The starting design was an antibody Fv set against a largely helical site on a DUF6378 domain-containing protein. Nothing was measured: all structures and outcomes described here were computational predictions.

Target sequence: MKGNLSVESTLEERQKSYGCFEDVATVTEEIIKALKIGNYDNIPKPHKMAMYMIASKMARLVNGDFNSIDGWHDIGGYSKLIENLIGGENE

Starting design: VH: QVQLQESGGDLVKPGGSLRLSCAASGFTDDDYFDNWVRQAPGKGLEWLSSIFEDGDYINYADSVKGRFTISRDNAKNSLYLQMNSLRAEDTAVYYCARLDFDPVMPEPREYWGQGTLVTVSS VL: QSALTQPPSASGSPGQSVTISCTGTSSEGEFFFMISWYQQHPGKAPKLMIYESSYRPSGVPDRFSGSKSGNTASLTVSGLQAEDEADYFCSSLFLFIYSVFGGGTKLTVL

Predicted starting complex, target first:
Amino acid sequence: MKGNLSVESTLEERQKSYGCFEDVATVTEEIIKALKIGNYDNIPKPHKMAMYMIASKMARLVNGDFNSIDGWHDIGGYSKLIENLIGGENE
Amino acid sequence: QVQLQESGGDLVKPGGSLRLSCAASGFTDDDYFDNWVRQAPGKGLEWLSSIFEDGDYINYADSVKGRFTISRDNAKNSLYLQMNSLRAEDTAVYYCARLDFDPVMPEPREYWGQGTLVTVSS
Amino acid sequence: QSALTQPPSASGSPGQSVTISCTGTSSEGEFFFMISWYQQHPGKAPKLMIYESSYRPSGVPDRFSGSKSGNTASLTVSGLQAEDEADYFCSSLFLFIYSVFGGGTKLTVL
């Protein structure tokens, strides 16, 4: 960052660097690390992606509005996506 | 630095076949999800098909299922779309798109080519 | 039947705000998540503006914002500028196994 940044620009830069985003990323990483104690790295990619998205949503809820209806709805959506994928194989 | 480039668009007659290619360059070996998307003249975007980097989890839109086949050749860093039984309504600009997936990365990295035109006309 | 419904057009004057809606069907609620918004200028490939309903990729101006409530997602363009005149598409699941695009909204800057 340059020394001629405004006070407003500096505050926005700090929030981008250290705020909700960093906390969400940290919590998400720790959840995935815990899943890797199990067989996470070897399960199918769609399942890994869904579990990652669920972990990210949990991290956002815990670091933000835990009463977010959309946050809880999205967790259900990722779970349902995998349920449908498994069901689609059975037709 | 990174680039997707489509090729193989052409004028074909109804009932004909055409194979599109998408060359990827500058990418590292990551988990990624490749797609074909088309856009008819003056119309919106239509997703057609997807495939993971290892060739697994192939999906098709109902509009092309049974007629189009997605495939890849990782030795050539290339994605393909084989199009058979072409119809006038398949006339469109065809895009390839790559979505880098990293389970710990919070922002998606999407890459699009510039498109290749397929015209199906008598 | 389209799974994602957008108005075909929207308009605003420079400096105003315009909101574009994207509505999913209620028959299968699982299709209405992972909402992304794309901007497309004529002759160009689409550009990702919003992912996961409300987050902006690096390099997208903060006058673009997204939200979701129930089965409706919204893209708001504040401080409207001439270069914002483009087509805007919502998408569900494009970053995942299979994808659906809305029909698109042509935004005109008056």
């Amino acid at each position: 960052m340059k020394g001629n940044l405004s006070v407003e620009s500096t505050l926005e830069e700090r929030q981008k660097s250290y705020g909700c985003f960093e906390d969400v990323a940290t919590v998400t990483e720790e959840i995935i690390k815990a899943l890797k104690i199990g067989n996470y790295d070897n399960i199918p990619k769609p399942h890994k992606m869904a579990m990652y998205m669920i972990a990210s949503k949990m991290a956002r809820l815990v670091n933000g509005d835990f009463n977010s209806i959309d946050g809880w709805h999205d967790i259900g959506g990722y779970s349902k996506l995998i349920e449908n994928l498994i069901g689609g194989e059975n037709e | 630095q990174v680039q997707l480039q489509e090729s193989g668009g052409d004028l074909v007659k109804p009932g004909g076949s055409l194979r599109l290619s998408c060359a990827a360059s500058g990418f590292t070996d990551d988990d990624y999800f490749d797609n074909w998307v088309r856009q008819a003249p003056g119309k919106g975007l239509e997703w057609l098909s997807s495939i993971f980097e290892d060739g697994d989890y192939i999906n098709y839109a109902d509009s092309v299922k049974g007629r189009f086949t997605i495939s890849r050749d990782n030795a050539k860093n290339s994605l393909y779309l084989q199009m058979n039984s072409l119809r006038a309504e398949d006339t469109a600009v065809y895009y390839c798109a790559r979505l880098d997936f990293d389970p710990v990365m919070p922002e998606p990295r999407e890459y699009w080519g510039q498109g290749t035109l397929v015209t199906v006309s008598s | 039947q389209s799974a994602l419904t957008q108005p075909p057009s929207a308009s605003g004057s420079p400096g105003q705000s315009v909101t574009i809606s994207c509505t999913g069907t209620s028959s299968e609620g699982e299709f209405f998540f992972m909402i992304s918004w794309y901007q497309q200028h004529p002759g160009k490939a689409p550009k990702l503006m919003i992912y996961e309903s409300s987050y902006r990729p690096s390099g997208v101006p903060d006058r673009f914002s997204g939200s979701k409530s129930g089965n409706t997602a919204s893209l708001t363009v504040s401080g409207l500028q001439a270069e914002d005149e483009a087509d805007y598409f919502c998408s569900s699941l494009f970053l995942f196994i299979y994808s659906v695009f809305g029909g698109g909204t042509k935004l005109t800057v008056l």

Numbering runs sequentially along each chain. HC and LC mark the binder's heavy and light chains; residues without a prefix belong to the target.

HC D31, HC E53 and HC D54 formed salt bridges with K45, while HC F52 lay against K45 and M49. In CDR-H3, HC F101 and HC P103 met Y52, and HC P106 met F21. LC F33 covered a patch comprising D74, G77, Y78 and L81. LC E52 paired with K57 and R60, LC Y55 rested against R60, and LC F96 contacted M49.

## Variant 1

Predicted affinity annotation (E to V at HC position 53, F to N at LC position 33): decline from the running best, here the starting design. No reliable pose emerged. Valine could not reproduce the salt bridge to K45, and small, polar asparagine was probably a poor cover for Y78 and L81; either loss could have been responsible.

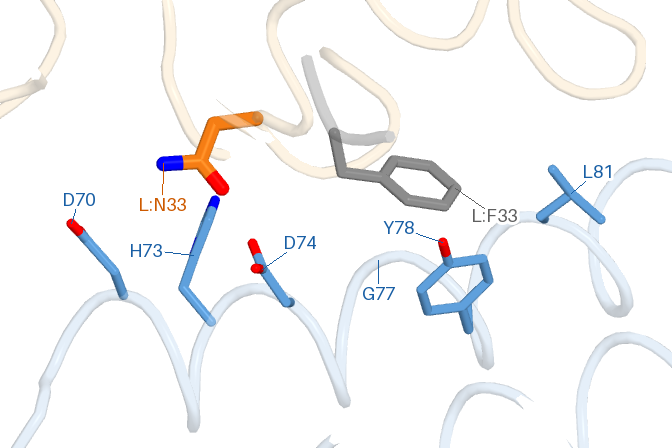
F to N at LC position 33 near D74, G77, Y78 and L81, with the old side chain gray, the new one orange and target residues blue. In every panel, a dashed line is a polar contact in that particular model; a bond that most other predictions lack is treated as absent in the text.

## Variant 2

E to W at HC position 53, F to I at HC 101, P to F at HC 106 and F to R at LC 33: a worse predicted binder. Its placement was uncertain. The replacements removed an acid from K45, altered the residues facing M49, Y52 and F21, and introduced charge where a ring had covered Y78 and L81. Their effects could not be separated.

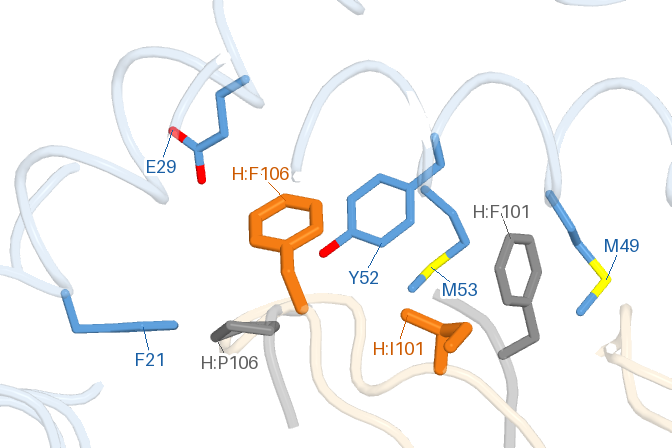
P to F at HC position 106 and F to I at HC 101, with F21, M49 and Y52.

## Variant 3

Once E to N at LC position 30 and E to K at LC 52 were introduced, the binder was predicted to become much weaker. No dependable pose was obtained. LC E30 had only grazed K80, whereas LC E52 had paired with K57 and R60, making charge reversal beside those basic residues the likelier cause.

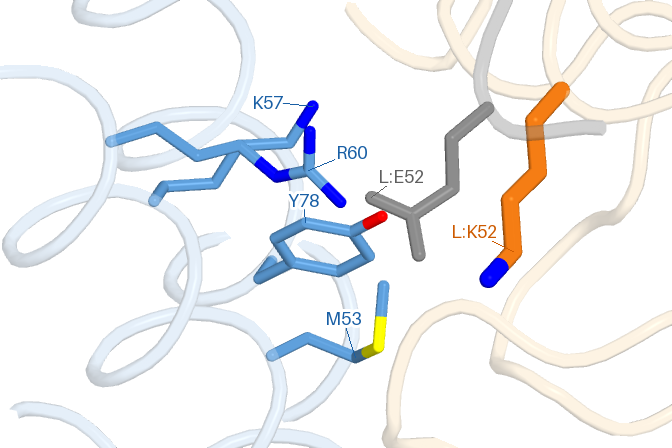
E to K at LC position 52, with K57 and R60.

## Variant 4

The variant with F to W at HC position 52, P to F at HC 103, G to V at LC 29 and Y to F at LC 55 was modelled as roughly equivalent to the running best. HC F103 reached M49 but gave up a backbone hydrogen bond to Y52, while HC W52 kept K45 and lost M49. Gains and losses may have cancelled. LC V29 remained marginal to H73, and LC F55 still met R60, suggesting the hydroxyl was dispensable.

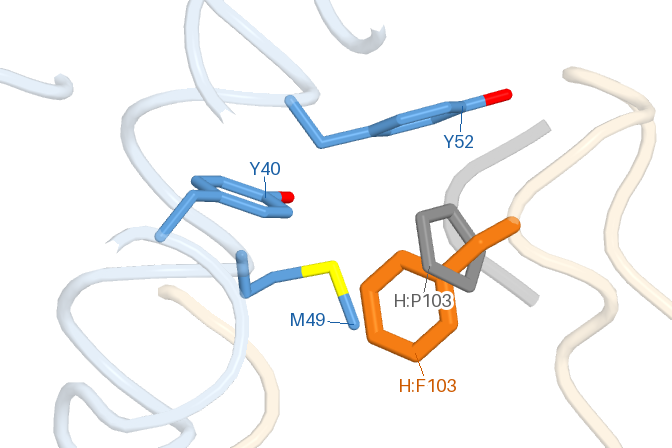
P to F at HC position 103, with Y40, M49 and Y52.

## Variant 5

Predicted affinity annotation (E to D at HC position 53, M to V at HC 105): no clear departure from the running best. The shorter acid preserved the K45 salt bridge. HC V105 brushed F21 and lacked the earlier backbone hydrogen bond to Y52, with little apparent net cost.

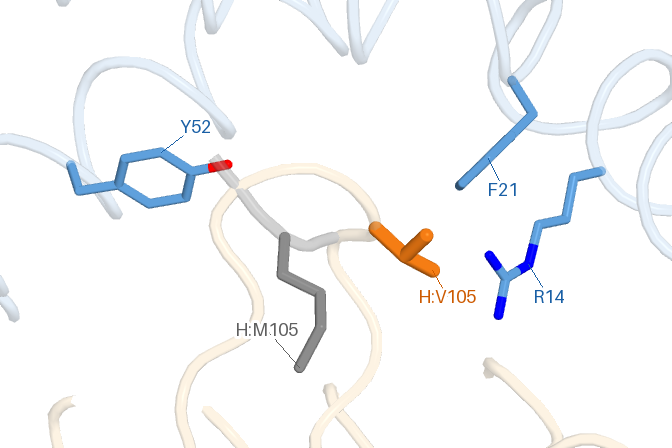
M to V at HC position 105, with F21 and Y52.

## Variant 6

F to Y at HC position 52, F to N at LC 33 and F to W at LC 96: a worse predicted binder. It could not be placed reliably. Both residues that had contacted M49 stayed aromatic, whereas the cover over Y78 and L81 became polar. Sharing LC N33 with variant 1 cast suspicion on that replacement without isolating it.

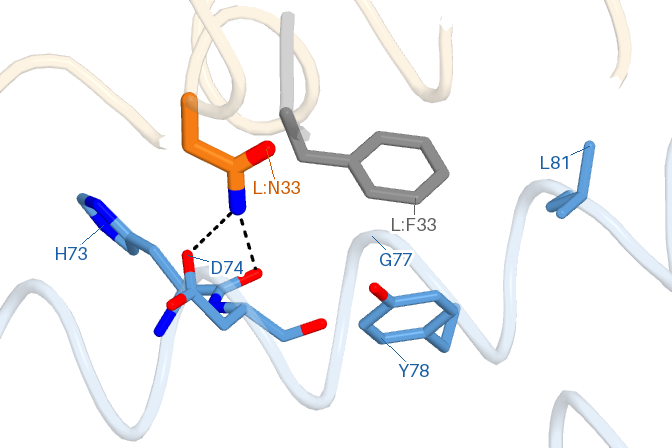
F to N at LC position 33, with D74, G77, Y78 and L81.

## Variant 7

With F to W at HC position 52, P to F at HC 103 and M to V at HC 105 introduced, the binder was predicted to become tighter. HC W52 retained K45, and HC F103 extended across K48, M49 and Y52. HC V105 settled against F21 while keeping the backbone hydrogen bond to Y52. At R60, a hydrogen bond from LC Y51 replaced the LC E52 salt bridge.

Each replacement had appeared in a neutral variant, so the benefit plausibly depended on their combination. All three were carried forward in the new running best.

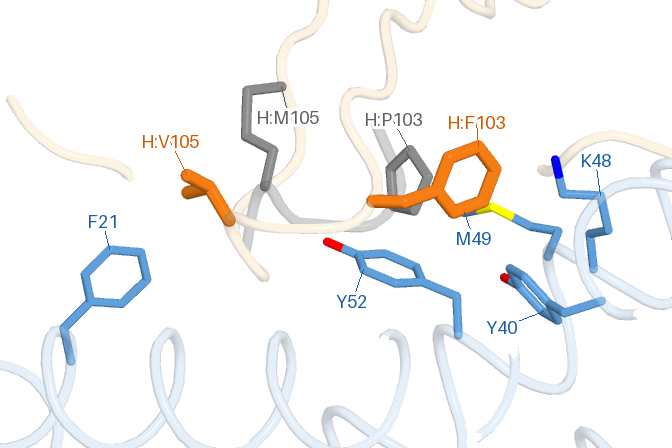
P to F at HC position 103 and M to V at HC 105, with F21, K48, M49 and Y52.

## Variant 8

The variant with D to I at HC position 31, Y to Q at LC 55 and S to W at LC 58 behaved as a compromised binder in the prediction. HC I31 forfeited the K45 salt bridge, and LC Q55 scarcely reached R60. A new contact between LC W58 and R14, and salt bridges regained elsewhere, apparently did not compensate.

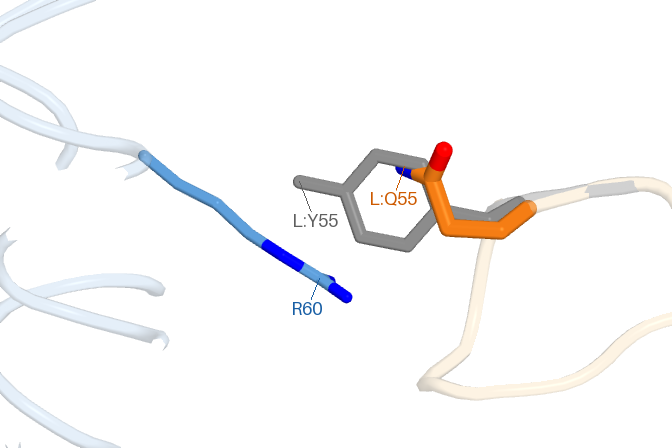
Y to Q at LC position 55 near R60, with the old binder overlaid on the new pose.

## Variant 9

Predicted affinity annotation (D to W at HC position 31, F to D at LC 96): decline from the running best. HC W31 traded its salt bridge for packing against K45, K48 and M49. LC F96 had contacted P46, M49 and L81; aspartate, probably ill suited to that nonpolar surface, only skimmed L85. The pose shifted, and CDR-H3 lost contacts with V24 and E29.

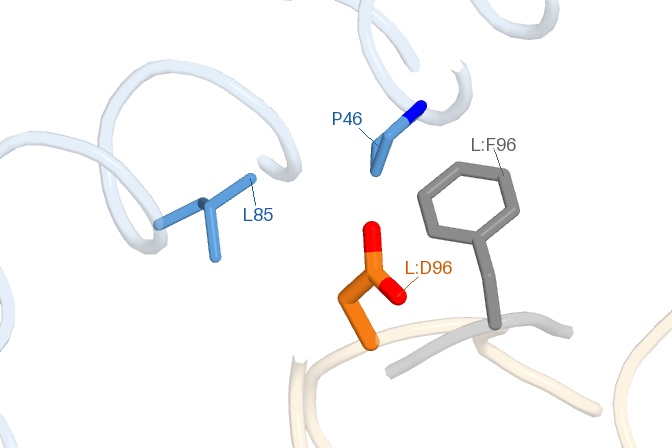
F to D at LC position 96 near P46 and L85, with the old binder overlaid on the new pose.

## Variant 10

D to E at HC position 31, V to G at HC 105, Y to R at LC 55 and F to M at LC 96: a worse predicted binder. In a shifted pose, HC E31 paired with K48 instead of K45, while HC G105 and LC M96 made no stable contact. LC R55 brought positive charge close to R60, so repulsion may have compounded the lost packing.

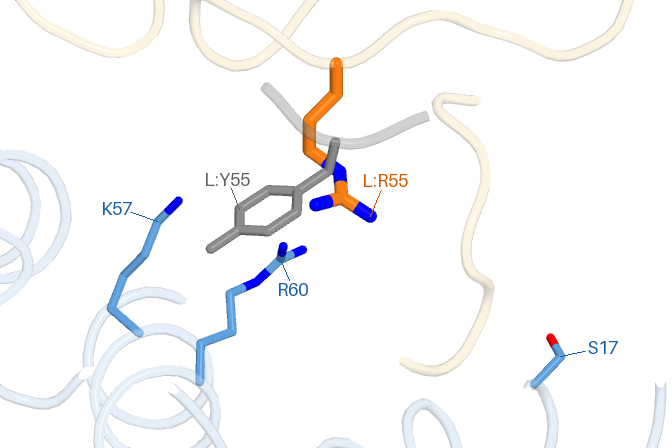
Y to R at LC position 55, with K57 and R60.

## Variant 11

Once W to E at HC position 52, D to S at HC 54 and F to V at LC 32 were introduced, the binder was expected to become much weaker. HC E52 still lay against K45 and added a salt bridge. HC S54 and LC V32 lost only marginal contacts with K45 and H73. Removing the large ring may have mattered, but the contacts did not explain the size of the decline.

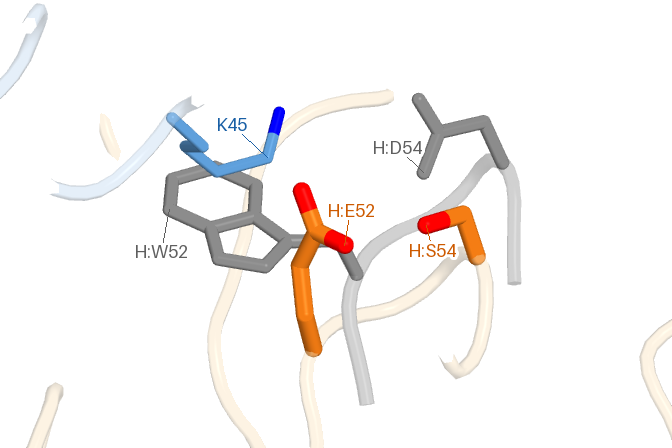
W to E at HC position 52 and D to S at HC 54, with K45.

## Variant 12

The variant with D to E at HC position 100, F to L at LC 33, Y to F at LC 55 and S to T at LC 99 was modelled as an improved binder. The pose shifted. LC L33 covered D74, G77, Y78 and L81, where phenylalanine had by then reached only G77 and Y78. LC F55 added F21 and V24 to its R60 contact. HC F103 moved from Y52 to Y40, gaining a backbone hydrogen bond, and HC F101 took up Y52.

HC E100 and LC T99 made no stable contact. Broader nonpolar packing was a plausible explanation, although no replacement was isolated. All four entered the new running best.

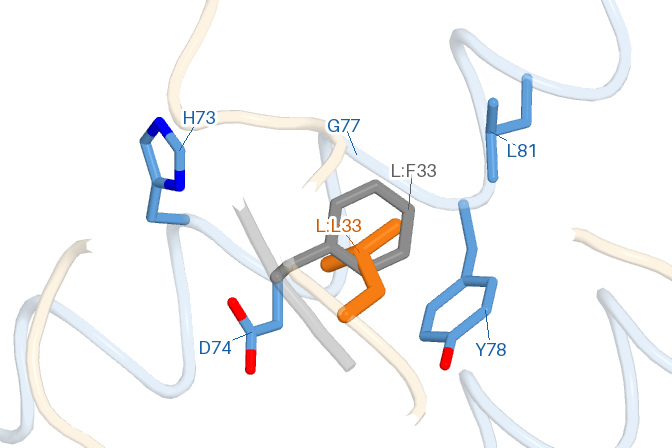
F to L at LC position 33, with D74, G77, Y78 and L81.

## Variant 13

Predicted affinity annotation (D to N at HC position 31, M to E at LC 34, F to T at LC 55): steep decline from the running best. LC M34 had rested against M49 and M53. Glutamate gained a K57 salt bridge and a Y78 hydrogen bond, but lost M49 and approached the like-charged D74. LC T55 abandoned F21 and V24, HC N31 lost a faint K45 contact, and the pose shifted. Polar gains apparently failed to offset lost packing.

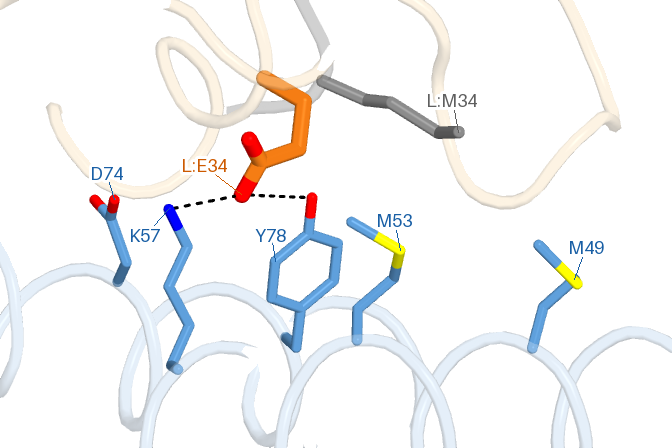
M to E at LC position 34, with M49, M53, K57, D74 and Y78.

## Variant 14

Y to L at LC position 51 and F to P at LC 55: a worse predicted binder. LC L51 lost a slight contact with F21. LC P55 kept F21 but, lacking the aromatic ring's reach, missed V24 and R60. Nearby, LC E52 exchanged hydrogen bonds with Y52 and S56 for interactions with K57 and Y78, suggesting a rearranged loop.

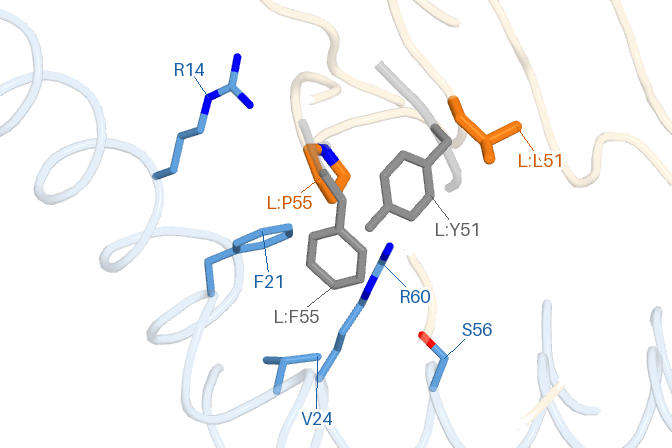
F to P at LC position 55 and Y to L at LC 51, with F21, V24 and R60.

## Variant 15

With W to I at HC position 52, F to L at HC 103 and L to R at LC 33 introduced, the binder was predicted to become far weaker. No credible pose was found. Rings that had met K45, and in the case of HC F103 also Y40, K48 and M49, were removed together. As in variant 2, arginine may also have been unsuited to covering Y78 and L81, despite the nearby D74.

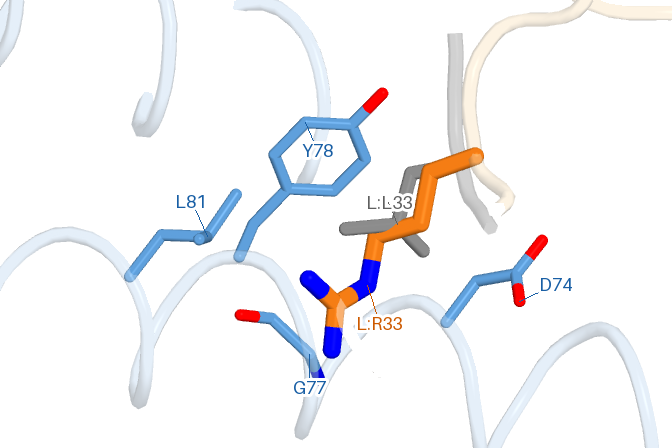
L to R at LC position 33 near D74, Y78 and L81, with the variant overlaid on the earlier design's pose.

## Variant 16

The variant with V to P at HC position 105, L to A at LC 33 and S to I at LC 54 behaved as a severely compromised binder in the prediction. LC A33 retained only Y78, suggesting that a nonpolar residue here also needed bulk. LC I54 touched R60 but lost serine's hydrogen bond to it and the Y18 contact. HC P105 lost light contacts with E29 and Y52, and HC F103 lost its hydrogen bond to Y40.

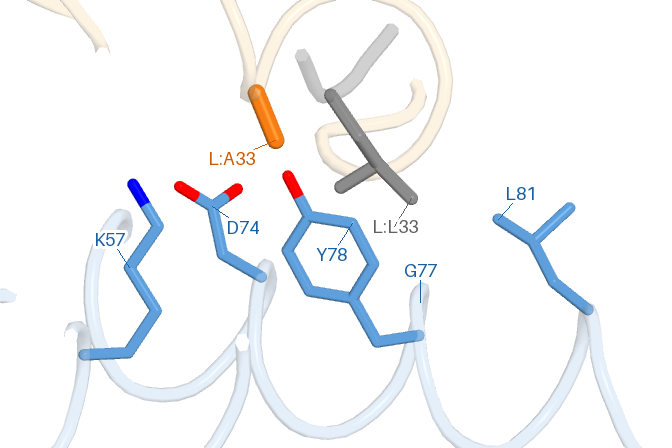
L to A at LC position 33, with D74, G77, Y78 and L81.

## Variant 17

Predicted affinity annotation (W to E at HC position 52, F to W at HC 101): decline from the running best. HC W101 preserved the M49 and Y52 contacts, but the pose shifted and HC F103 left Y40 and K45. As in variant 11, a salt bridge from HC E52 to K45 accompanied a decline, hinting that bulk mattered more than charge at this position.

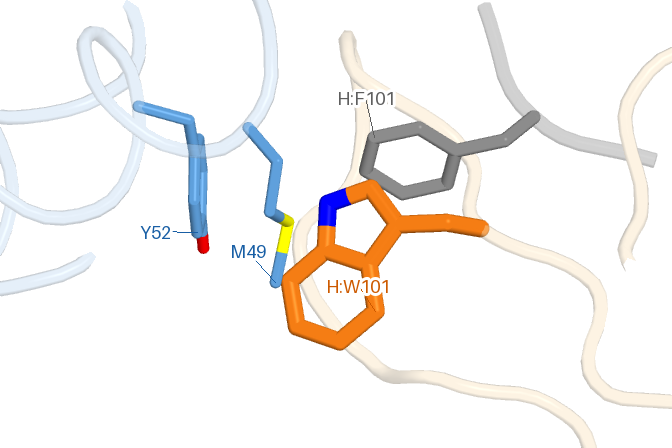
F to W at HC position 101, with M49 and Y52.

## Variant 18

G to V at LC position 29 and L to D at LC 93: a better predicted binder. Neither position contacted the target stably before or after, and HC V104 lost its contact with E29. The contacts therefore left the gain unexplained; an indirect effect on loop shape was possible. Both replacements were kept in the new running best.

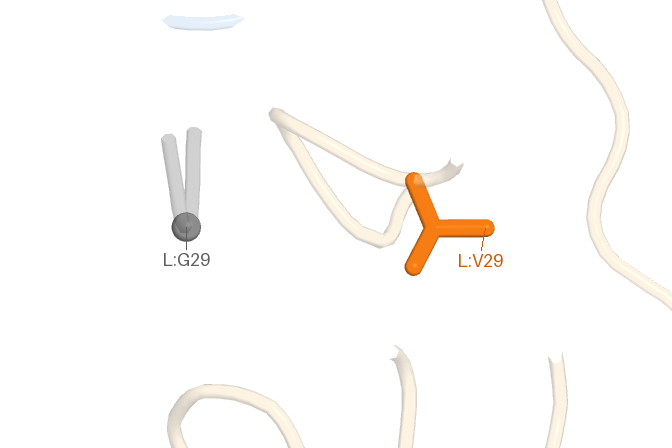
G to V at LC position 29, with the old binder overlaid on the new pose and no target residue close enough to draw.

## Final design and target preferences

Variant 18, which accumulated the replacements of variants 7, 12 and 18, was the best overall. It was predicted to bind far better than the starting design, with moderate confidence in the interface.

Final design: VH: QVQLQESGGDLVKPGGSLRLSCAASGFTDDDYFDNWVRQAPGKGLEWLSSIWEDGDYINYADSVKGRFTISRDNAKNSLYLQMNSLRAEDTAVYYCARLEFDFVVPEPREYWGQGTLVTVSS VL: QSALTQPPSASGSPGQSVTISCTGTSSEVEFFLMISWYQQHPGKAPKLMIYESSFRPSGVPDRFSGSKSGNTASLTVSGLQAEDEADYFCSSDFLFIYTVFGGGTKLTVL

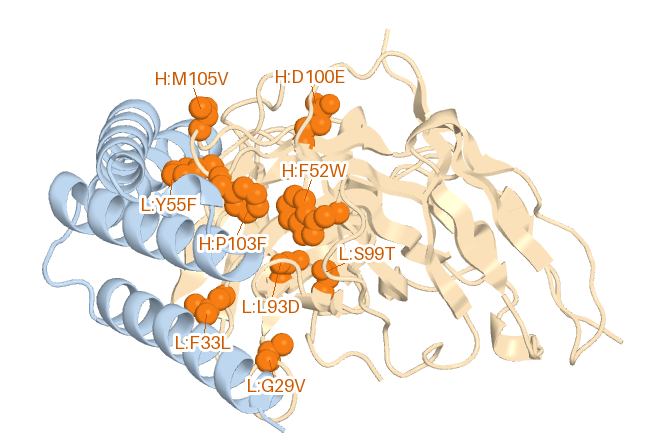
The whole final complex, with the target pale blue, the binder pale orange and side chains differing from the start as orange spheres.

Because replacements always came in groups, preferences at single positions remained inferences. Around K45, the predictions favored an aromatic residue at HC 52 with acids at HC 53 and HC 54. Phenylalanines at HC 101 and HC 103 covered Y40, K48, M49 and Y52.

On the light chain, they favored a sizeable hydrophobe such as leucine at LC 33 over Y78 and L81, and phenylalanine at LC 55 against F21, V24 and R60. Nonpolar LC M34, LC L95 and LC F96 met M49. LC E52 supplied hydrogen bonds to Y52 and S56, LC S54 one to R60, and framework LC K68 paired with D70 and D74.

The predictions disfavored variants with positive charge near K57 and R60, small or polar residues at LC 33, or nonaromatic residues at HC 52 or LC 55. They also argued against acids at LC 34 or LC 96, and against giving up broad nonpolar packing to gain a salt bridge.